# Shaping a nanobody against a PRC-barrel protein

A proline at the start of a helix offers a compact, nonpolar ring in a stretch otherwise crowded with charged side chains. It belongs to our target, a PRC-barrel domain-containing protein from Actinomycetes, and the binder facing it is a nanobody. Every structure and binding outcome described here is computed, not measured.

Target sequence: MSYLMELWDYRPDVYDRGQSLDLVGYHVQATDGKIGSVDEATYEVGESYIIVDTGPWIFGKKVMLPAQVITSIDPQERYVHVARTKAEIKDSPEFDEARFKEPEYRASLGDYYGRFPR

Starting nanobody: EVQLLESGGGEVQPGGSLRLSCAASGFTFPVIYDSWYRQAPGKQREWVSVINYRGRIDYAESVKGRFTISRDNAKNTLYLQMSSLRAEDTAVYYCAKLVAIDDGRVKTYWGQGTLVTVKP

Predicted starting complex, target first:
């Protein structure tokens, strides 16, 4: 199975689907700083991602992160850690609330994030 | 050689139904997304529906509740059941397959389209 297909799944050691943990409101931490908080999260196999409200960081814009880029979740402190820098996330294909479900946008994110080290 | 062939288009009255089919052949790479798009005269092509490799389905808001995407992997055929059709659904409908061609690279294959006309 291509890594590109796995991109939209949480890593098995990061999220336990049996516990039904809700990530909305969690703080999101890039490797080099905070990027915002989880505005929306999904948990379905092959359709897992978070949408991050970046607040003041990117002029109140949102970014979409495929679940595979999440490296750890801390339920006690309510943090989500991701394997990308702030710059890498800022350079990702721009999130559009009207079009983010389209296969071409999902593919562009997959192409972008799939080229980074796991 | 990769081929996608749509069928099932035609003329229908408002409120009517049609079922589109898309027969696929020649694919050797994993298919990530099976999708339907449409293009009305003078407009940009727009996304209609998708089913991914794990069976997750989504729809454009304009067709949600009226259109149903499905797939028969044994026949290599994608379907779009359209009901409660409206004049604004008039368009050429295209199937598309987005495939993984290498690590982090994708390609979209398009069919030739099938015309759906909803008479006023």
């Amino acid at each position: 199975m291509s890594y590109l297909m796995e991109l939209w799944d949480y890593r098995p050691d990061v999220y336990d689907r049996g516990q039904s943990l809700d990530l909305v409101g969690y703080h999101v931490q890039a490797t080099d700083g905070k990027i915002g908080s989880v505005d929306e999260a999904t948990y379905e196999v092959g359709e897992s991602y978070i949408i991050v409200d970046t607040g003041p960081w990117i002029f109140g814009k949102k970014v979409m992160l495929p679940a595979q880029v999440i490296t750890s979740i801390d339920p006690q402190e309510r943090y989500v850690h991701v394997a990308r820098t702030k710059a890498e996330i800022k350079d990702s294909p721009e999130f559009d609330e009207a079009r983010f479900k389209e296969p071409e946008y999902r593919a562009s994110l997959g192409d972008y994030y799939g080229r980074f080290p796991r | 050689e990769v081929q996608l062939l749509e069928s099932g288009g035609g003329e229908v009255q408002p409120g009517g139904s049609l079922r589109l089919s898309c027969a696929a052949s020649g694919f050797t790479f994993p298919v990530i997304y099976d999708s339907w798009y449409r293009q009305a005269p003078g407009k940009q092509r727009e996304w209609v529906s998708v089913i991914n490799y794990r069976g997750r389905i989504d729809y454009a808001e304009s067709v949600k509740g009226r259109f149903t995407i499905s797939r028969d992997n044994a026949k290599n055929t994608l379907y779009l059941q359209m009901s409660s059709l409206r004049a604004e659904d008039t368009a050429v409908y295209y199937c598309a397959k987005l495939v993984a061609i290498d690590d982090g690279r994708v390609k979209t294959y398009w069919g030739q389209g099938t015309l759906v006309t909803v008479k006023p």

Residues are numbered sequentially along each chain, without an antibody numbering scheme.

In the starting model, the proline, target Pro103, sits against binder Tyr33, Trp47 and Val50. Of the nanobody's three binding loops, CDR1 covers target Leu4 and Met5, CDR2 follows the target loop from Glu44 to Glu47, and CDR3 reaches target Leu4 and Ala107. Each design is made from, and compared with, the current lead: the best sequence up to that point.

## R105Y

With R105Y in CDR3, the nanobody is predicted to bind far worse. Binder Arg105 only grazes target Leu4, Asp111 and Arg115, yet with tyrosine there, no reliable binding arrangement emerges. A positive charge near Asp111 may be useful, but such light contacts do not explain so large a loss. The starting sequence remains the current lead.

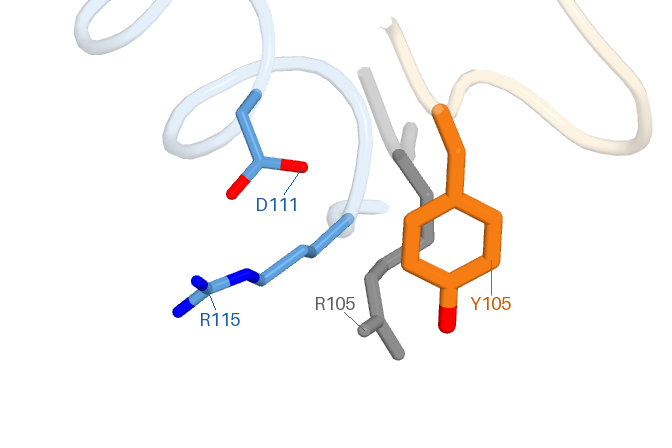
R105Y beside target Asp111 and Arg115, with the old side chain in gray, the new one in orange and target residues in blue. The close-ups each come from a single predicted structure, whose polar contacts are dashed; some don't hold up in repeat predictions, and the text doesn't count them.

## P30Y+I32M

The CDR1 pair P30Y+I32M is expected to help. Both positions keep their partners: binder Tyr30 rests on target Met5, and binder Met32 lies against target Leu4 and Met5. Elsewhere, binder Leu98 gains contact with target Pro103, while binder Val106 trades target Leu4 for Ala107.

A broad aromatic ring or a flexible methionine could fit this greasy patch more closely, but this design alone cannot separate their effects. It becomes the current lead, carrying both substitutions forward.

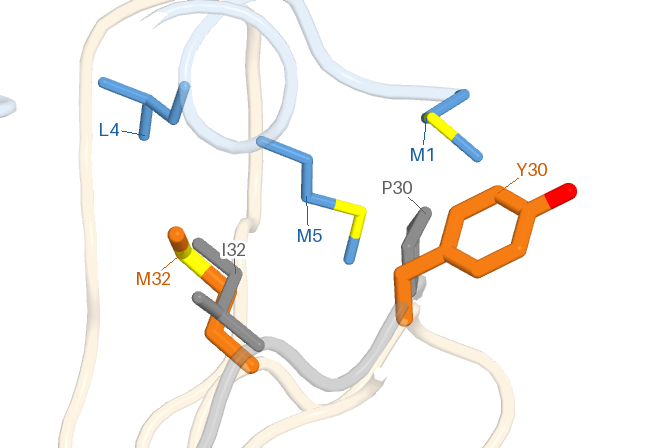
P30Y+I32M with target Met1, Leu4 and Met5.

## R105Y alongside Tyr30 and Met32

On this new background, R105Y is predicted to bind worse. Binder Arg105 brushes target Leu4 and Asp111; the tyrosine brushes the same residues and Arg115 without settling against any of them. Tyrosine has now lost in both settings, perhaps because it gives up a loose attraction to Asp111 and gains little packing in return. Arg105 stays.

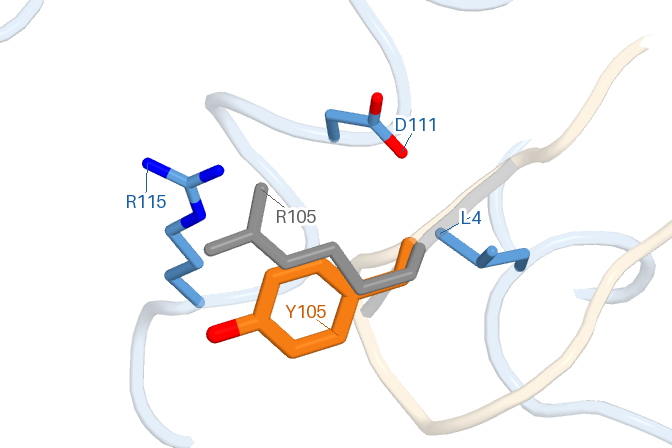
R105Y near target Leu4, Asp111 and Arg115.

## N52F+D103S

Combining N52F in CDR2 with D103S in CDR3 is expected to hurt badly. In the current lead, binder Asn52 hydrogen-bonds to the backbone of target Gly46, while binder Asp103 skims target Ser2, Tyr3 and Leu4. The variant cannot be placed on the target with confidence.

Phenylalanine is bulkier than asparagine and cannot make its side-chain hydrogen bond, which is a plausible cause, though the lost aspartate may also matter. Neither substitution is kept.

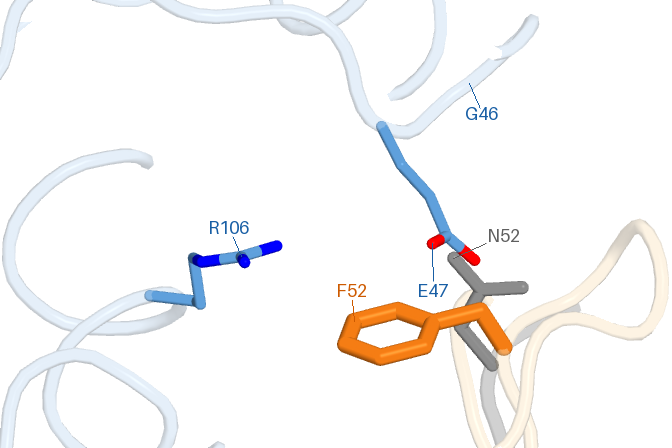
N52F among target Gly46, Glu47 and Arg106.

## R54N

The R54N design is predicted to bind far worse. Binder Arg54, in CDR2, lies along target Val45 and Gly46. The shorter asparagine makes a hydrogen bond to the Val45 backbone, but its neighbors lose out: binder Asn52 gives up its bond to Gly46, and binder Arg56 no longer rests against target Glu44.

The new hydrogen bond seems to come at the expense of the loop's overall fit. The current lead keeps Arg54.

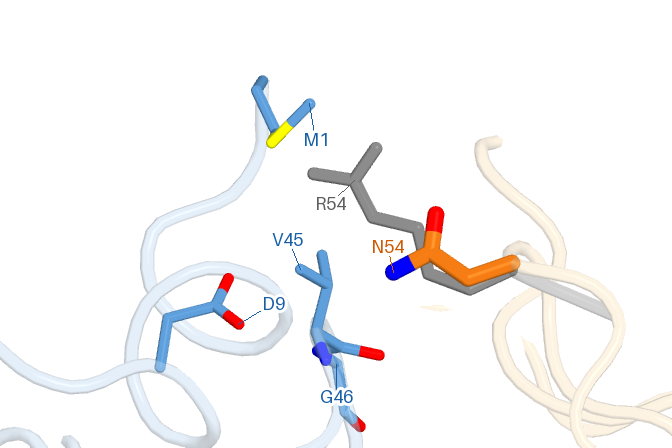
R54N with target Met1, Asp9, Val45 and Gly46.

## D58G

D58G, at the end of CDR2, is expected to hurt severely. Binder Asp58 lies against target Lys101 and forms a salt bridge with it, despite the like charge of target Glu47 nearby. With glycine, the prediction yields no convincing complex.

Removing the side chain should relieve that repulsion, but it also removes the bridge and loosens the backbone, and those costs probably dominate. Asp58 is retained.

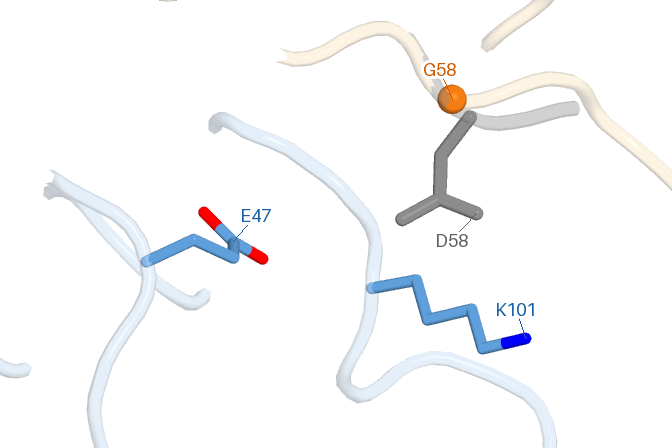
D58G beside target Glu47 and Lys101.

## Y30P

Y30P, which restores the original CDR1 proline, is predicted to bind better. Both residues touch target Met5, so the contacts do not explain the gain; proline's rigidity may help hold the loop in shape.

This design becomes the current lead. It differs from the start only by I32M, which isolates that substitution: methionine at binder position 32 improves predicted binding without the tyrosine that arrived with it.

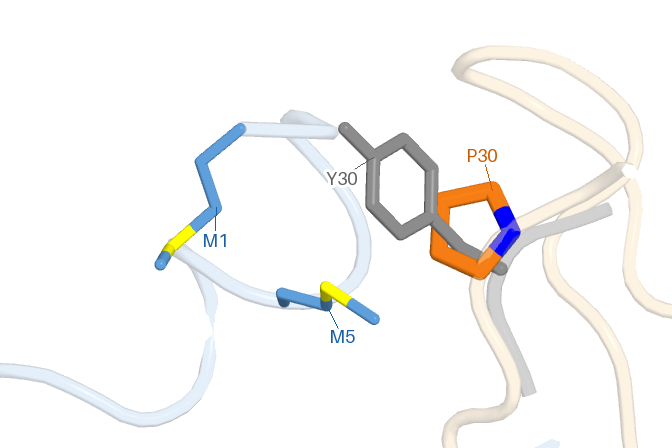
Y30P next to target Met1 and Met5.

## D103W

Putting tryptophan into CDR3 with D103W is expected to hurt greatly. In the current lead, binder Asp103 is more engaged than before, hydrogen-bonding to target Ser2 and the backbone of Tyr3 while also leaning on Tyr3. Tryptophan manages only a glancing contact with Tyr3, and the backbone of binder Val106 loses a hydrogen bond to target Asp111.

This spot appears to suit a small hydrogen-bond acceptor better than a large ring. The substitution is dropped.

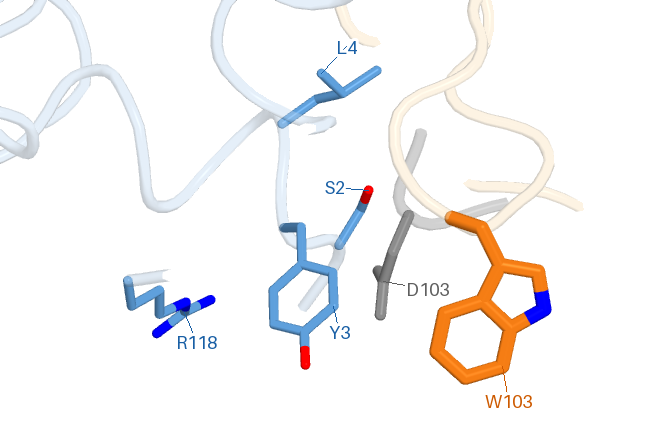
D103W with target Ser2, Tyr3, Leu4 and Arg118.

## L98Y

With L98Y, near the base of CDR3, the nanobody is predicted to bind better. Binder Leu98 touches target Pro103 and Glu104. Tyrosine keeps both, extends to target Ala107 and adds a hydrogen bond to Glu104. Binder Ala100 and Val106 also settle against target Leu4, although binder Tyr37 loses contact with Glu104.

Tyrosine probably suits this mixed surface because it offers a ring to the proline and alanine and a hydroxyl to the glutamate. The current lead now carries I32M+L98Y.

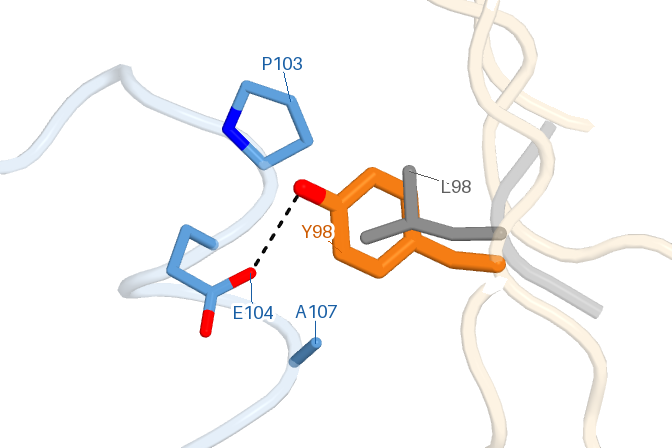
L98Y against target Pro103, Glu104 and Ala107.

## D103N+R105G

The CDR3 pair D103N+R105G is expected to hurt. In the current lead, binder Asp103 hydrogen-bonds to the backbone of target Tyr3 and forms a salt bridge with target Arg118; asparagine finds no lasting partner. Binder Gly105, like the arginine before it, only skims target Leu4 and Asp111, and binder Val106 slips off Leu4.

Asparagine is nearly the shape of aspartate, so its disengagement suggests that charge matters, but glycine could also be unsettling the loop. Both substitutions are left behind.

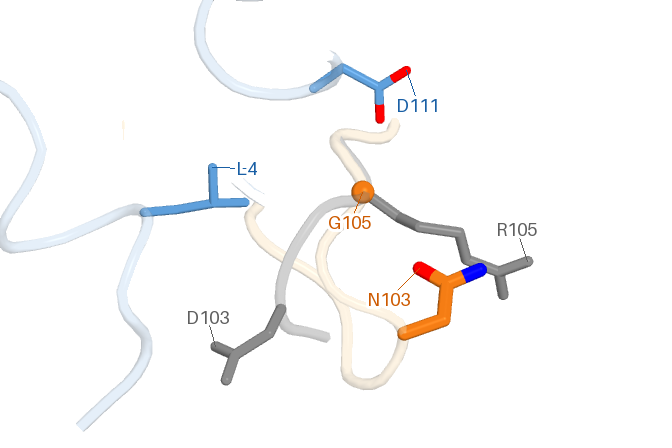
D103N+R105G near target Leu4 and Asp111, with the old binder overlaid on the new pose.

## Y98D+D103S

The Y98D+D103S design is predicted to bind far worse. It removes both the binder ring that covers target Pro103, Glu104 and Ala107 and the carboxylate that holds target Tyr3 and Arg118, and no dependable bound structure results.

Aspartate at binder position 98 would also put a negative charge near Glu104. That repulsion is a reasonable suspect, but the two CDR3 changes cannot be weighed separately. The current lead stands.

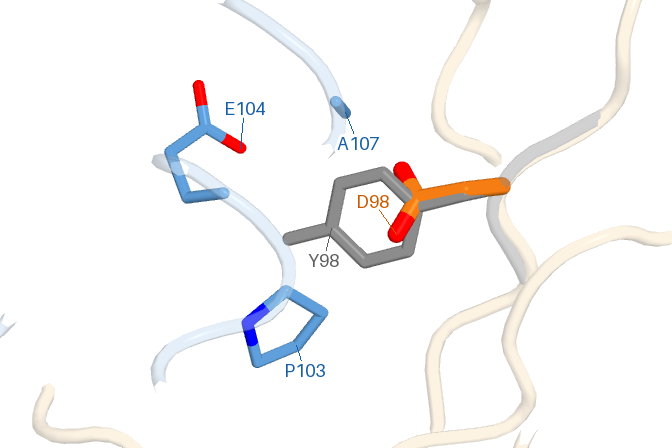
Y98D overlaid on the earlier design's pose, with target Pro103, Glu104 and Ala107.

## R56I

R56I leaves predicted binding about the same. Binder Arg56, in CDR2, lies against target Glu44 and Glu47 and forms salt bridges with both. Isoleucine keeps the packing and loses the bridges.

Exposed salt bridges often contribute little, because water competes for the charged groups. Here the arginine's carbon chain may be doing much of the work. With no clear gain, the current lead keeps Arg56.

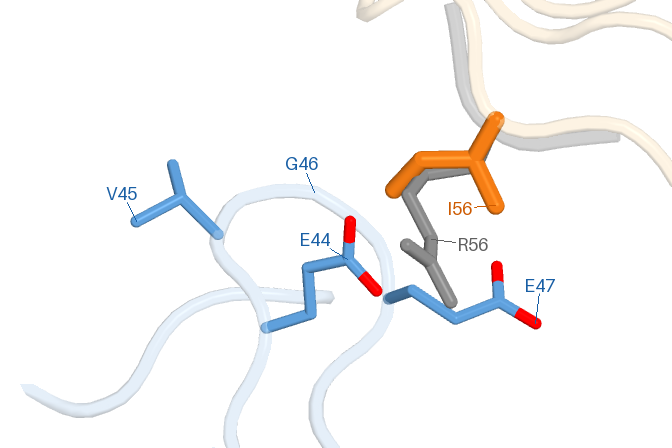
R56I along target Glu44, Val45, Gly46 and Glu47.

## D58E

D58E is expected neither to help nor to hurt appreciably. Binder Glu58 reproduces the aspartate's contacts, including the salt bridge with target Lys101 and the closeness to target Glu47. Set beside D58G, this suggests that having an acidic side chain here matters more than its exact length. Asp58 stays in the current lead.

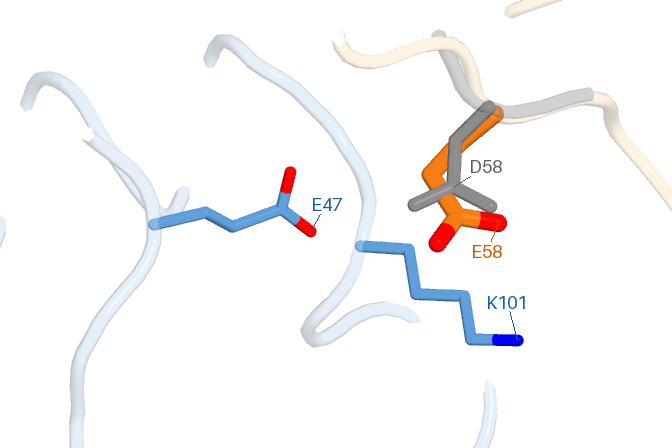
D58E with target Glu47 and Lys101.

## A100N

The CDR3 substitution A100N is expected to hurt a great deal. Binder Ala100 sits against target Leu4. Asparagine maintains that contact and adds a hydrogen bond to target Ser2, while binder Asn52 gains one to target Glu47. Binder Val106, however, loses its hold on Leu4.

These contacts hardly account for the size of the drop. Possibly a larger, polar side chain is costly to bury beside leucine and disturbs the packing around it. Ala100 is kept.

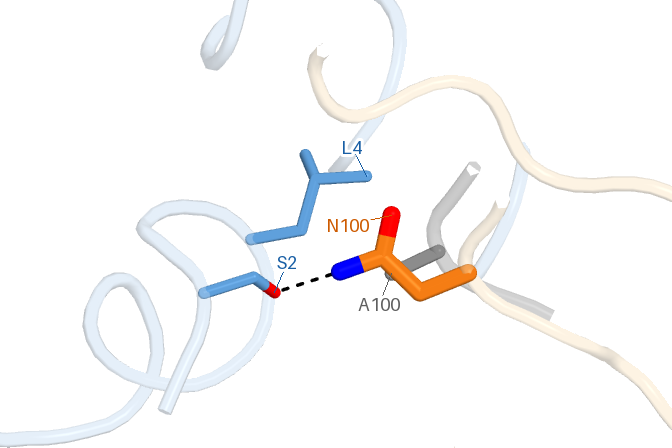
A100N beside target Ser2 and Leu4.

## V50I+R56G

With V50I+R56G in CDR2, the nanobody is predicted to bind far worse. In the current lead, binder Val50 meets target Pro103, and binder Arg56 spans target Glu44 and Glu47. The variant has no well-defined position on the target.

Isoleucine may crowd the proline, or glycine may remove the packing that R56I preserved. Either could be responsible, and neither is carried forward.

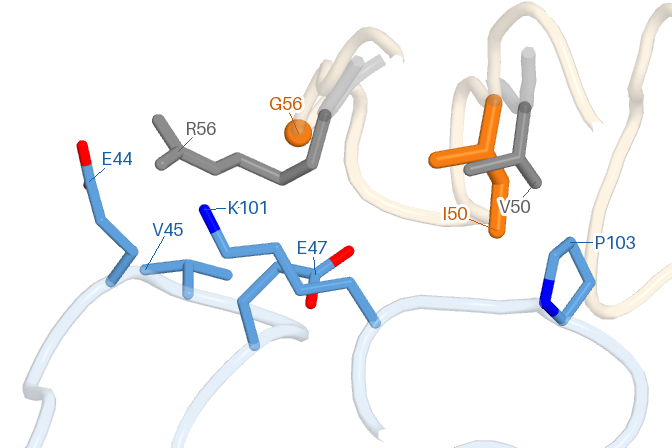
V50I+R56G with target Glu44, Val45, Glu47, Lys101 and Pro103.

## Y33I

Y33I, in CDR1, is expected to hurt sharply. Binder Tyr33 presses against target Pro103 and Arg106, and with isoleucine the prediction no longer settles on a credible complex. Flat aromatic rings pair well with both proline and arginine, and a shorter, branched side chain probably cannot offer the same surface. Tyr33 remains.

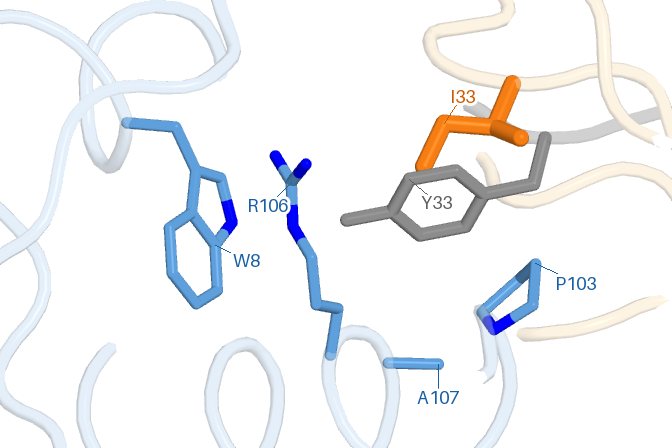
Y33I among target Trp8, Pro103, Arg106 and Ala107.

## I32M+L98Y in the whole complex

The best design overall carries I32M+L98Y. It is predicted to bind far better than the starting nanobody, and its interface is modelled with confidence.

Final nanobody: EVQLLESGGGEVQPGGSLRLSCAASGFTFPVMYDSWYRQAPGKQREWVSVINYRGRIDYAESVKGRFTISRDNAKNTLYLQMSSLRAEDTAVYYCAKYVAIDDGRVKTYWGQGTLVTVKP

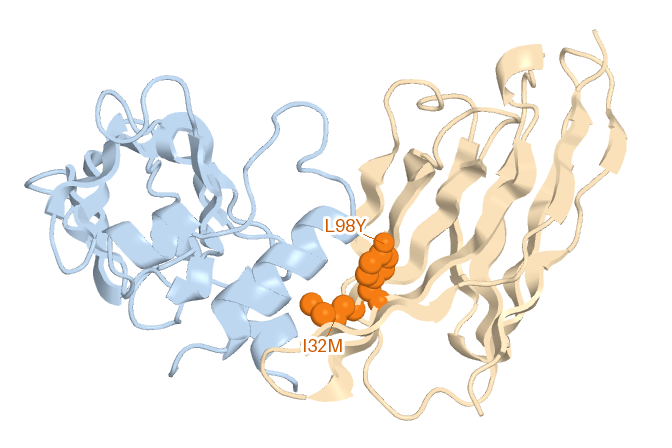
The whole final complex, with the target in pale blue, the binder in pale orange and the I32M and L98Y side chains as orange spheres.

## What this target wants from a binder

Around target Pro103, the predictions favor aromatic side chains. Binder Tyr33, Tyr37, Trp47 and Tyr98 gather there with Val50, and Tyr98 adds a hydrogen bond to target Glu104. The evidence is most direct at positions 33 and 98, where tyrosine outperforms an aliphatic residue.

At target Leu4 and Met5, they favor nonpolar contacts: proline at binder position 30, methionine at 32 and a small alanine at 100, supported in the model by Tyr53 and Val106.

The favored polar contacts are specific. Binder position 58 suits either acidic residue opposite target Lys101, and binder Asp103 pairs with target Tyr3 and Arg118. Binder Asn52 and Arg54 fit the target loop at Val45 and Gly46, while position 56 accepts arginine or isoleucine.

The predictions argue against glycine at binder position 58, tryptophan at 103 and tyrosine at 105. They also disfavor asparagine at 54 or 100, where a new hydrogen bond comes with the loss of neighboring contacts.